# Side-chain substitutions in a minibinder against a Sel1 repeat protein

The target is a Sel1 repeat family protein from an Alphaproteobacteria bacterium.

Target sequence: MADMSNGTADLQAQAEAGDAEAQFRYAQALQYGLGIPMDDDLSMQWYKASAKQGFERARFSLGEICKEGRIIPQDLMQAYVWYRTVADGGGELAAAGQEGCEEVLPYLTPEQVSQAKENATILQGRTT

Starting binder sequence: MMTKEEIKKEIAQIRYEFEFEDFREVLSKLSDEAAEIADKKLEELKESLESAKSAEEVKENFERIFDELLEEIYELEAQ

Backbone model:
């Protein structure tokens, strides 16, 4: 039992130092109670920190979380935003991100889709 | 020639295998014993993905095997 606590403390220190992958891994530890009590609110904060730095797996996880509405209220427009950043990012999950966009698309108005695409572009570091 | 459903199944396979490997990675940072359990479950997952007939079956297989992994991890922590 205590063995996982030391590893989780190391992840926490790395996450606090700004390491995007460590932020994602620490969020996983908080979500599933690995060497630390489960804490959904804190897990979300660290997923967001990682995703804001561009970590693909964090962005995809936030898309899933927003779509499911389990940890936070369901937000399909925000889910589309995160999935769009993954689909456009050219990484290993790009196809899965595109599938996520297509899954939520029927529930969004054209105006919501247009705004979500613009929001995803902003997150990707582009203006306009 | 691949159908739309076959493409969805392949996307699901890639996604869920990477998701499991990512979770195995966090376990490897926390406990060698947990990582060994995850390695065995990853092989089981890969076998189930080869036999899966749809994206939905891929997801169901992942969820079952992931839940089994979590149960074994929690049992390990309780020792």
């Amino acid at each position: 039992m205590a063995d996982m606590s030391n590893g989780t403390a190391d992840l926490q220190a790395q996450a606090e130092a700004g390491d995007a992958e460590a932020q994602f891994r620490y969020a996983q530890a908080l979500q599933y109670g690995l060497g630390i009590p489960m804490d959904d609110d804190l897990s979300m904060q660290w997923y967001k920190a990682s995703a804001k730095q561009g970590f693909e797996r964090a962005r995809f996880s936030l898309g899933e979380i927003c779509k499911e509405g389990r940890i936070i209220p369901q937000d399909l427009m925000q889910a589309y935003v995160w999935y769009r950043t993954v689909a456009d990012g050219g990484g290993e999950l790009a196809a899965a991100g595109q599938e996520g966009c297509e899954e939520v698309l029927p529930y969004l108005t054209p105006e919501q889709v247009s705004q979500a695409k613009e929001n995803a572009t902003i997150l990707q570091g582009r203006t306009t | 020639m691949m159908t739309k459903e076959e493409i969805k199944k392949e996307i699901a396979q890639i996604r869920y295998e990477f998701e499991f490997e990512d979770f195995r990675e966090v376990l490897s940072k926390l406990s060698d014993e947990a990582a060994e359990i995850a390695d065995k479950k990853l092989e089981e997952l890969k076998e189930s993905l080869e036999s899966a007939k749809s994206a939905e079956e891929v997801k169901e297989n992942f969820e079952r095997i992931f839940d089994e992994l979590l149960e074994e991890i929690y049992e390990l922590e309780a020792q």

All structures and binding effects described here are predicted by computation rather than measured.

## K29->L

Binder K29, in helix 1, only grazes target G7 and L11. Think of K29->L as a predicted upgrade to binding, and this design becomes the reference, the best so far and the basis for further substitutions. Leucine stays in light contact with both residues and also brushes target R25. A nonpolar side chain probably suits the surroundings of L11 better than a charged one.

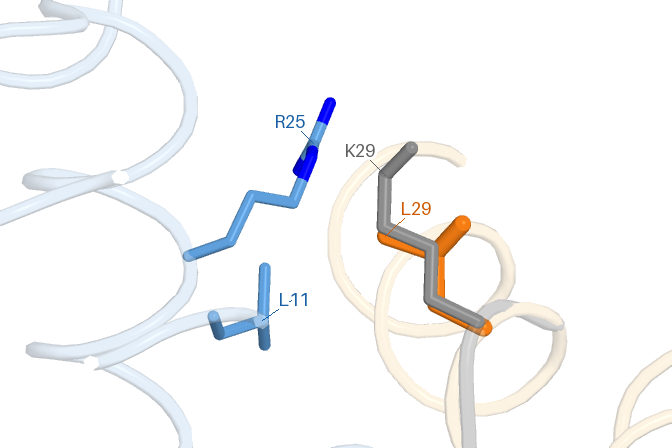
K29->L near target L11 and R25, with the old side chain in gray, the new one in orange and target residues in blue. In every panel, a dashed line is a polar contact in that particular model; the text counts only contacts that most of the models share.

## F18->D and E25->N

In helix 1, binder F18 lies against target R57, E92 and L93, and binder E25 against target R25. The pair leaves the predicted hold on the target about as it was, and the reference stands. D18 forms a salt bridge with R57 but sits near the like charge of E92, while N25 makes no lasting contact. Gains and losses may cancel.

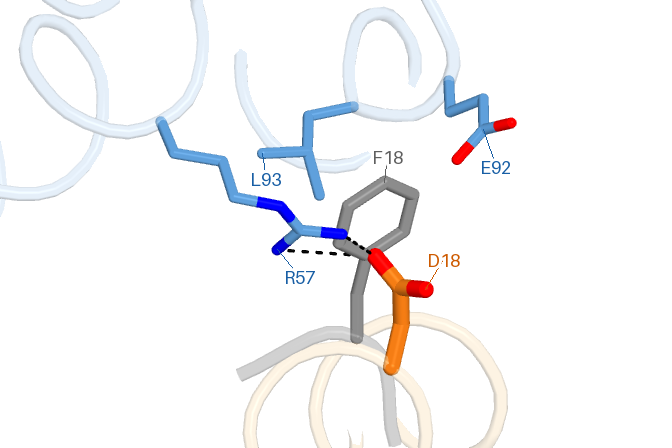
F18->D with target R57, E92 and L93.

## I11->W and F66->L

Binder I11 in helix 1 rests on target A95 and A96, and binder F66 in helix 3 meets target Y32. The modelled complex with both substitutions is likely looser than the reference, so neither is kept. W11 retains only A95, and L66 no longer reaches Y32. Either loss of nonpolar contact could be responsible.

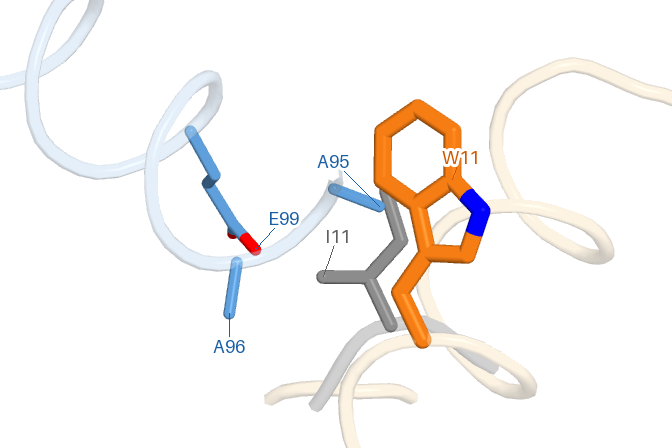
I11->W with target A95, A96 and E99.

## L70->F and L76->F

In helix 3, binder L70 touches target Y32 and binder L76 touches target A2. With both substitutions included, the binder is expected to underperform the reference, which is retained. The phenylalanines keep these partners, but binder Y74 loses its hydrogen bond to the Y32 backbone. Added bulk may displace the helix, though which ring would do so is unclear.

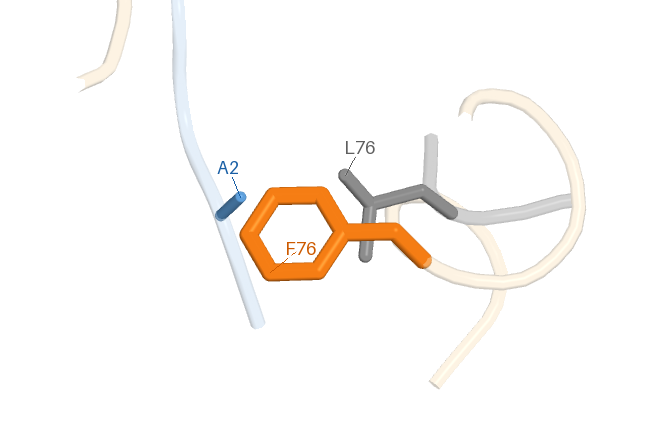
L76->F beside target A2.

## L30->Y and L70->A

Binder L30, at the end of helix 1, contacts target M4, G7, T8 and L34, while binder L70 meets target Y32. Predicted affinity for this variant goes down, and it is set aside. Y30 lies against L34 and G35 instead, and A70 falls short of Y32. Both positions give up packing, so this design alone cannot apportion the cost.

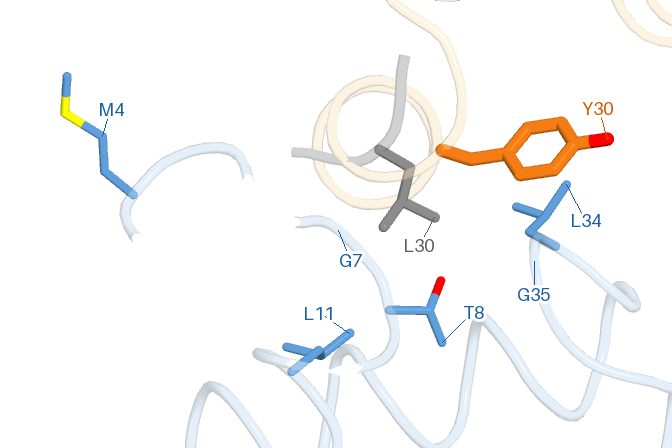
L30->Y among target M4, G7, T8, L11, L34 and G35.

## L30->I

Here binder L30 changes alone, within its patch of target M4, G7, T8 and L34. The L30->I variant is computed to bind much like the reference, which stays. Isoleucine keeps all but T8, suggesting that a similar aliphatic side chain serves equally well.

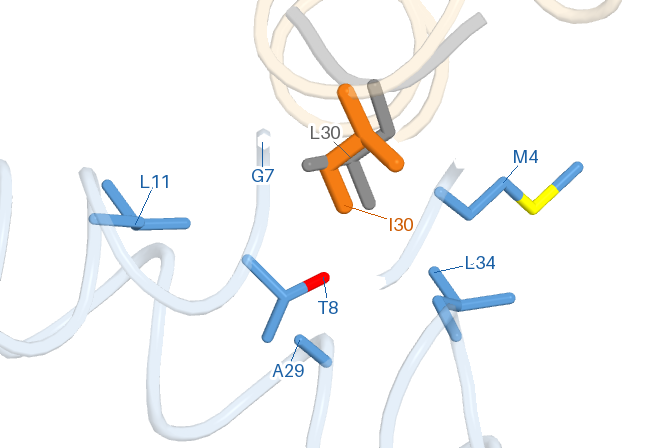
L30->I among target M4, G7, T8, L11, A29 and L34.

## D22->L

Binder D22 in helix 1 forms salt bridges with target R25 and R57, has a backbone hydrogen bond to R25, and lies against F24 and R57. Think of D22->L as a predicted downgrade, which is not adopted. Leucine preserves the packing but none of the polar bonds, and probably offers too little in exchange.

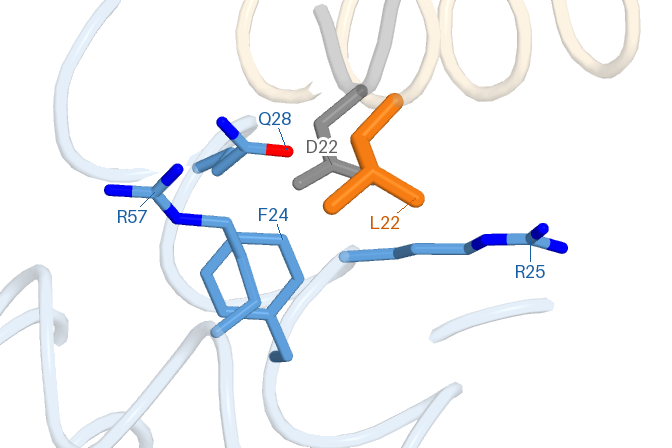
D22->L with target F24, R25, Q28 and R57.

## F23->W and L70->D

Binder F23 in helix 1 touches target Y32 and L34, and binder L70 also meets Y32. These substitutions leave the predicted hold far looser, and both are dropped. W23 adds contact with target Q28, but D70 only skims Y32 and L34, and binder Y74 loses its hydrogen bond. A carboxylate in this nonpolar patch is a plausible cause, since it is costly to strip of water.

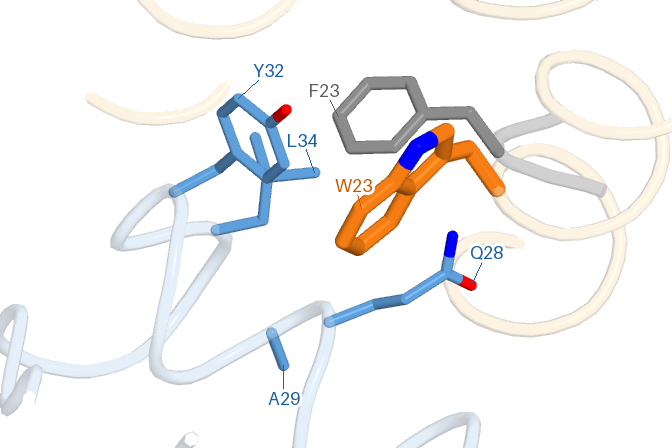
F23->W with target Q28, A29, Y32 and L34.

## L70->A

Binder L70, the neighbor of target Y32, now changes alone. The modelled complex bearing L70->A is likely looser than the reference, so leucine stays. Alanine loses Y32 and the binder shifts on the target, suggesting that L70 helps to seat it. This substitution may also account for the earlier decline alongside L30->Y.

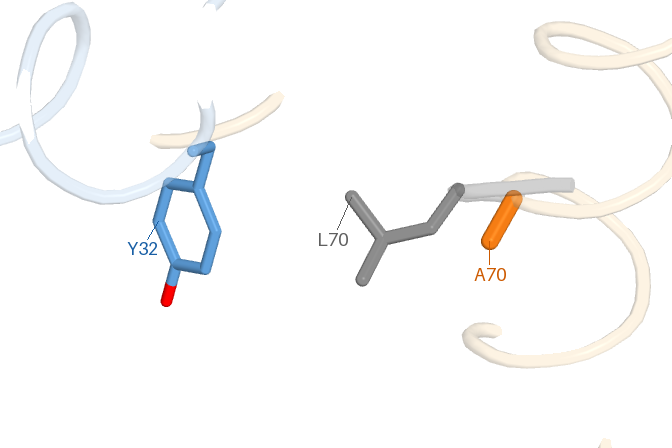
L70->A beside target Y32.

## D22->F and E77->A

Binder D22 pairs with target R25 and R57, while binder E77 in helix 3 touches target M4 and hydrogen bonds to the G35 backbone. With both replaced, the binder is expected to track the reference closely, and the reference stands. F22 lies against target F24 and R57, and A77 makes a backbone hydrogen bond with target M1. The salt bridges are evidently replaceable in the model: an aromatic ring may compensate where leucine does not, or A77 may make up the difference.

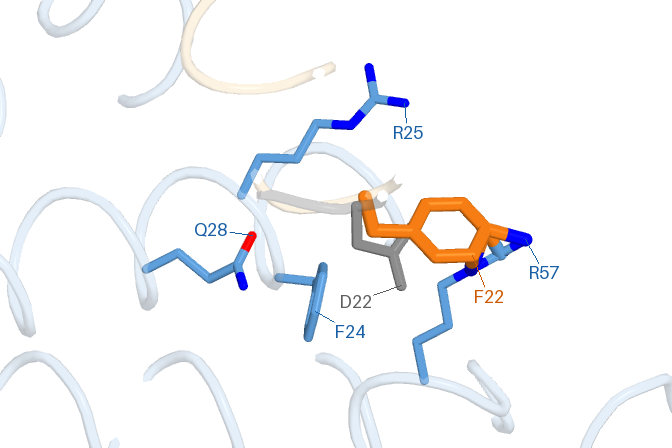
D22->F with target F24, R25, Q28 and R57.

## L27->Y

Binder L27 in helix 1 rests against target L34. Predicted affinity for L27->Y falls sharply, and the substitution is discarded. Tyrosine still touches L34, but binder L30 loses target G7 and binder S31 loses target M4. These small changes explain little of so large a drop, though the bigger, more polar ring may fit poorly.

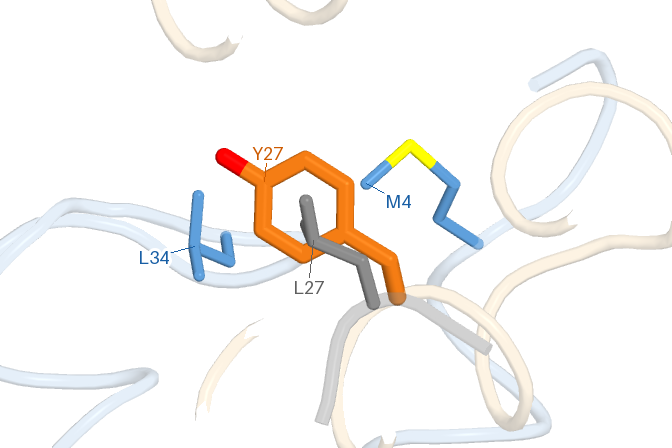
L27->Y with target M4 and L34.

## L29->P

Binder L29 lightly touches target G7, L11 and R25. The L29->P variant is predicted to be a far weaker binder than the reference, so leucine remains. Proline grazes only G7, and the binder changes position. Lacking a backbone NH, proline probably distorts the end of helix 1.

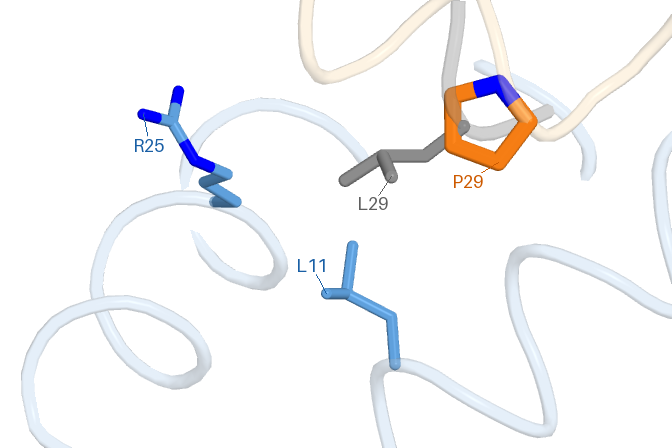
L29->P near target L11 and R25.

## E25->L

Binder E25 lies against target R25. Think of E25->L as neutral for predicted binding, with the reference unchanged. Leucine makes the same contact, so the negative charge appears to contribute little.

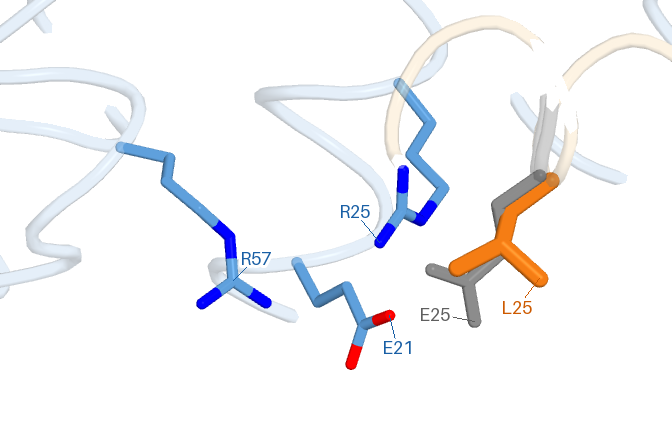
E25->L with target E21, R25 and R57.

## F23->W and S31->M

Binder F23 contacts target Y32 and L34, and binder S31, in the loop after helix 1, touches target M4. The pair leaves the computed hold essentially as it was and is not carried forward. W23 trades L34 for Q28, while M31 spreads over target A2, D3 and M4. Tryptophan is tolerated here, which points to L70->D as the likelier cause of the earlier large drop.

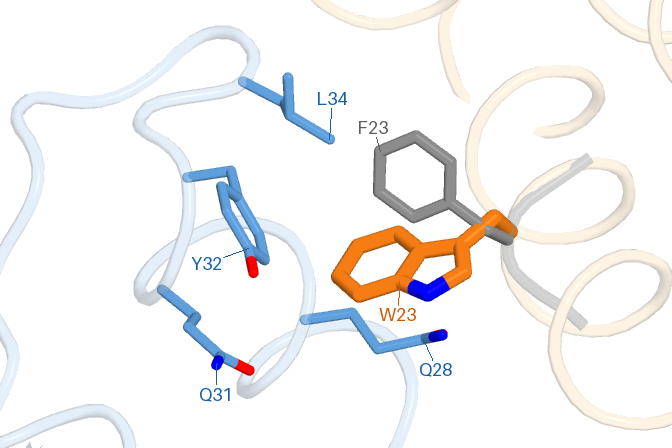
F23->W with target Q28, Q31, Y32 and L34.

## S31->G

Binder S31, with its contact to target M4, now changes alone. The modelled complex bearing S31->G is likely tighter, and this design becomes the reference. Glycine has no lasting target contact, but binder F23 gains target Q28 and binder L29 settles against target L11. Glycine may ease the turn out of helix 1 and let its neighbors seat better.

The salt bridge from binder K8 to target E99 disappears here, as in many neutral and poorer designs, so it seems not to decide the outcome.

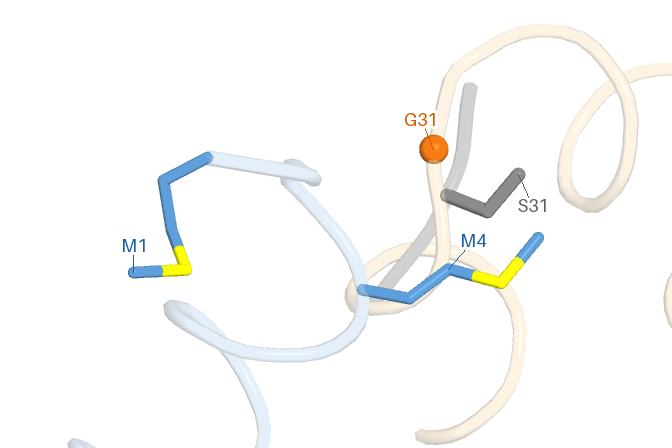
S31->G near target M1 and M4.

## E77->Q

Binder E77 hydrogen bonds to the backbone of target G35. With E77->Q included, the binder is expected to keep pace with the reference, which is retained. Glutamine bonds to the backbones of both G33 and G35. The added bond may bring little because it replaces bonds to water.

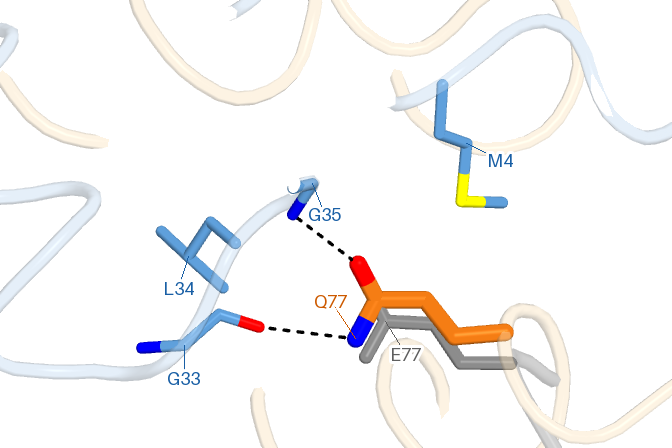
E77->Q with target M4, G33, L34 and G35.

## I14->V

Binder I14 in helix 1 just brushes target E92. Predicted affinity for I14->V stays about the same, and the reference stands. Valine keeps this marginal contact, so the missing methyl group probably matters little.

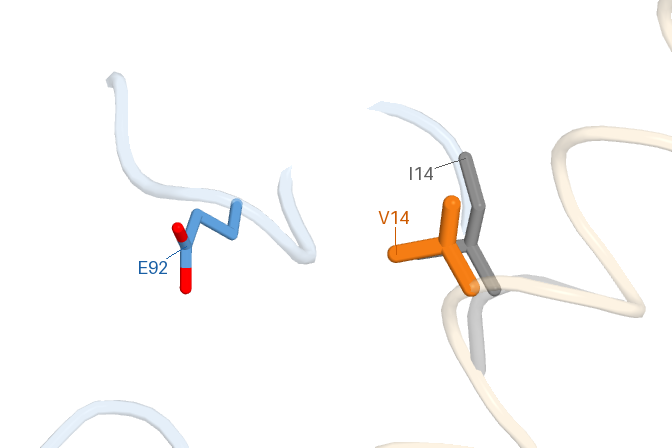
I14->V beside target E92.

## I14->V and F23->I

Binder I14 skims target E92, and binder F23 now lies against target Q28 and Y32. The double variant is a stronger predicted binder than the reference, and both substitutions are kept. V14 still skims E92, I23 reaches L34 as well as Q28 and Y32, and binder L30 gains target G35. Since I14->V alone is neutral, F23->I probably supplies the gain through a closer fit, although the two may cooperate.

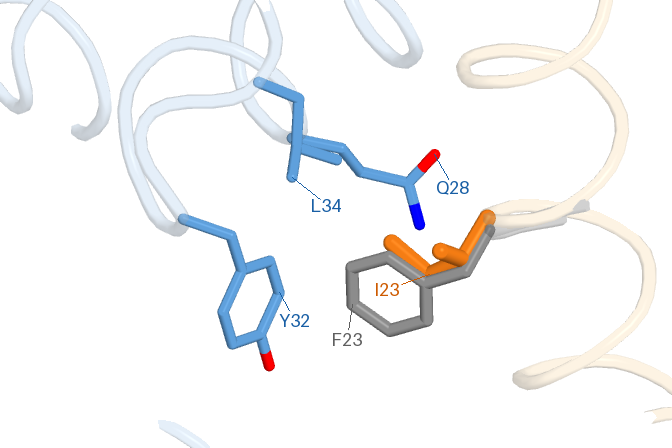
F23->I with target Q28, Y32 and L34.

## The resulting design

The best design overall carries I14->V, F23->I, K29->L and S31->G. It is predicted to bind far better than the starting binder, and its interface is modelled with confidence.

Final binder sequence: MMTKEEIKKEIAQVRYEFEFEDIREVLSLLGDEAAEIADKKLEELKESLESAKSAEEVKENFERIFDELLEEIYELEAQ

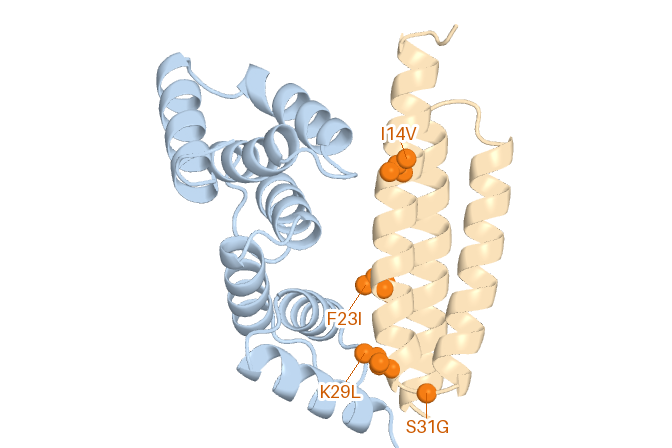
The final complex, with the target in pale blue, the binder in pale orange and side chains that differ from the start as orange spheres.

## What the predictions favor

The predictions favor well-fitted nonpolar side chains around target Y32 and L34, supplied by binder I23, V26, L27, L30, F66 and L70. Binder Y74 and E77 border this patch with hydrogen bonds to the target backbone, and glutamine serves equally at 77. At the end of helix 1, leucine is preferred at binder position 29, facing target L11, followed by glycine at 31.

Farther along the interface, binder I11 covers target A95 and A96, binder R15 pairs with target E64, and binder D22 pairs with target R57. Binder positions 14 and 25 tolerate the changes tried.

The substitutions to avoid in the binder are proline at 29, tyrosine at 27, leucine at 22, and alanine or, probably, aspartate at 70. The pairs I11->W with F66->L and L70->F with L76->F are also disfavored. Throughout, a larger side chain or an extra contact is no assurance of tighter predicted binding.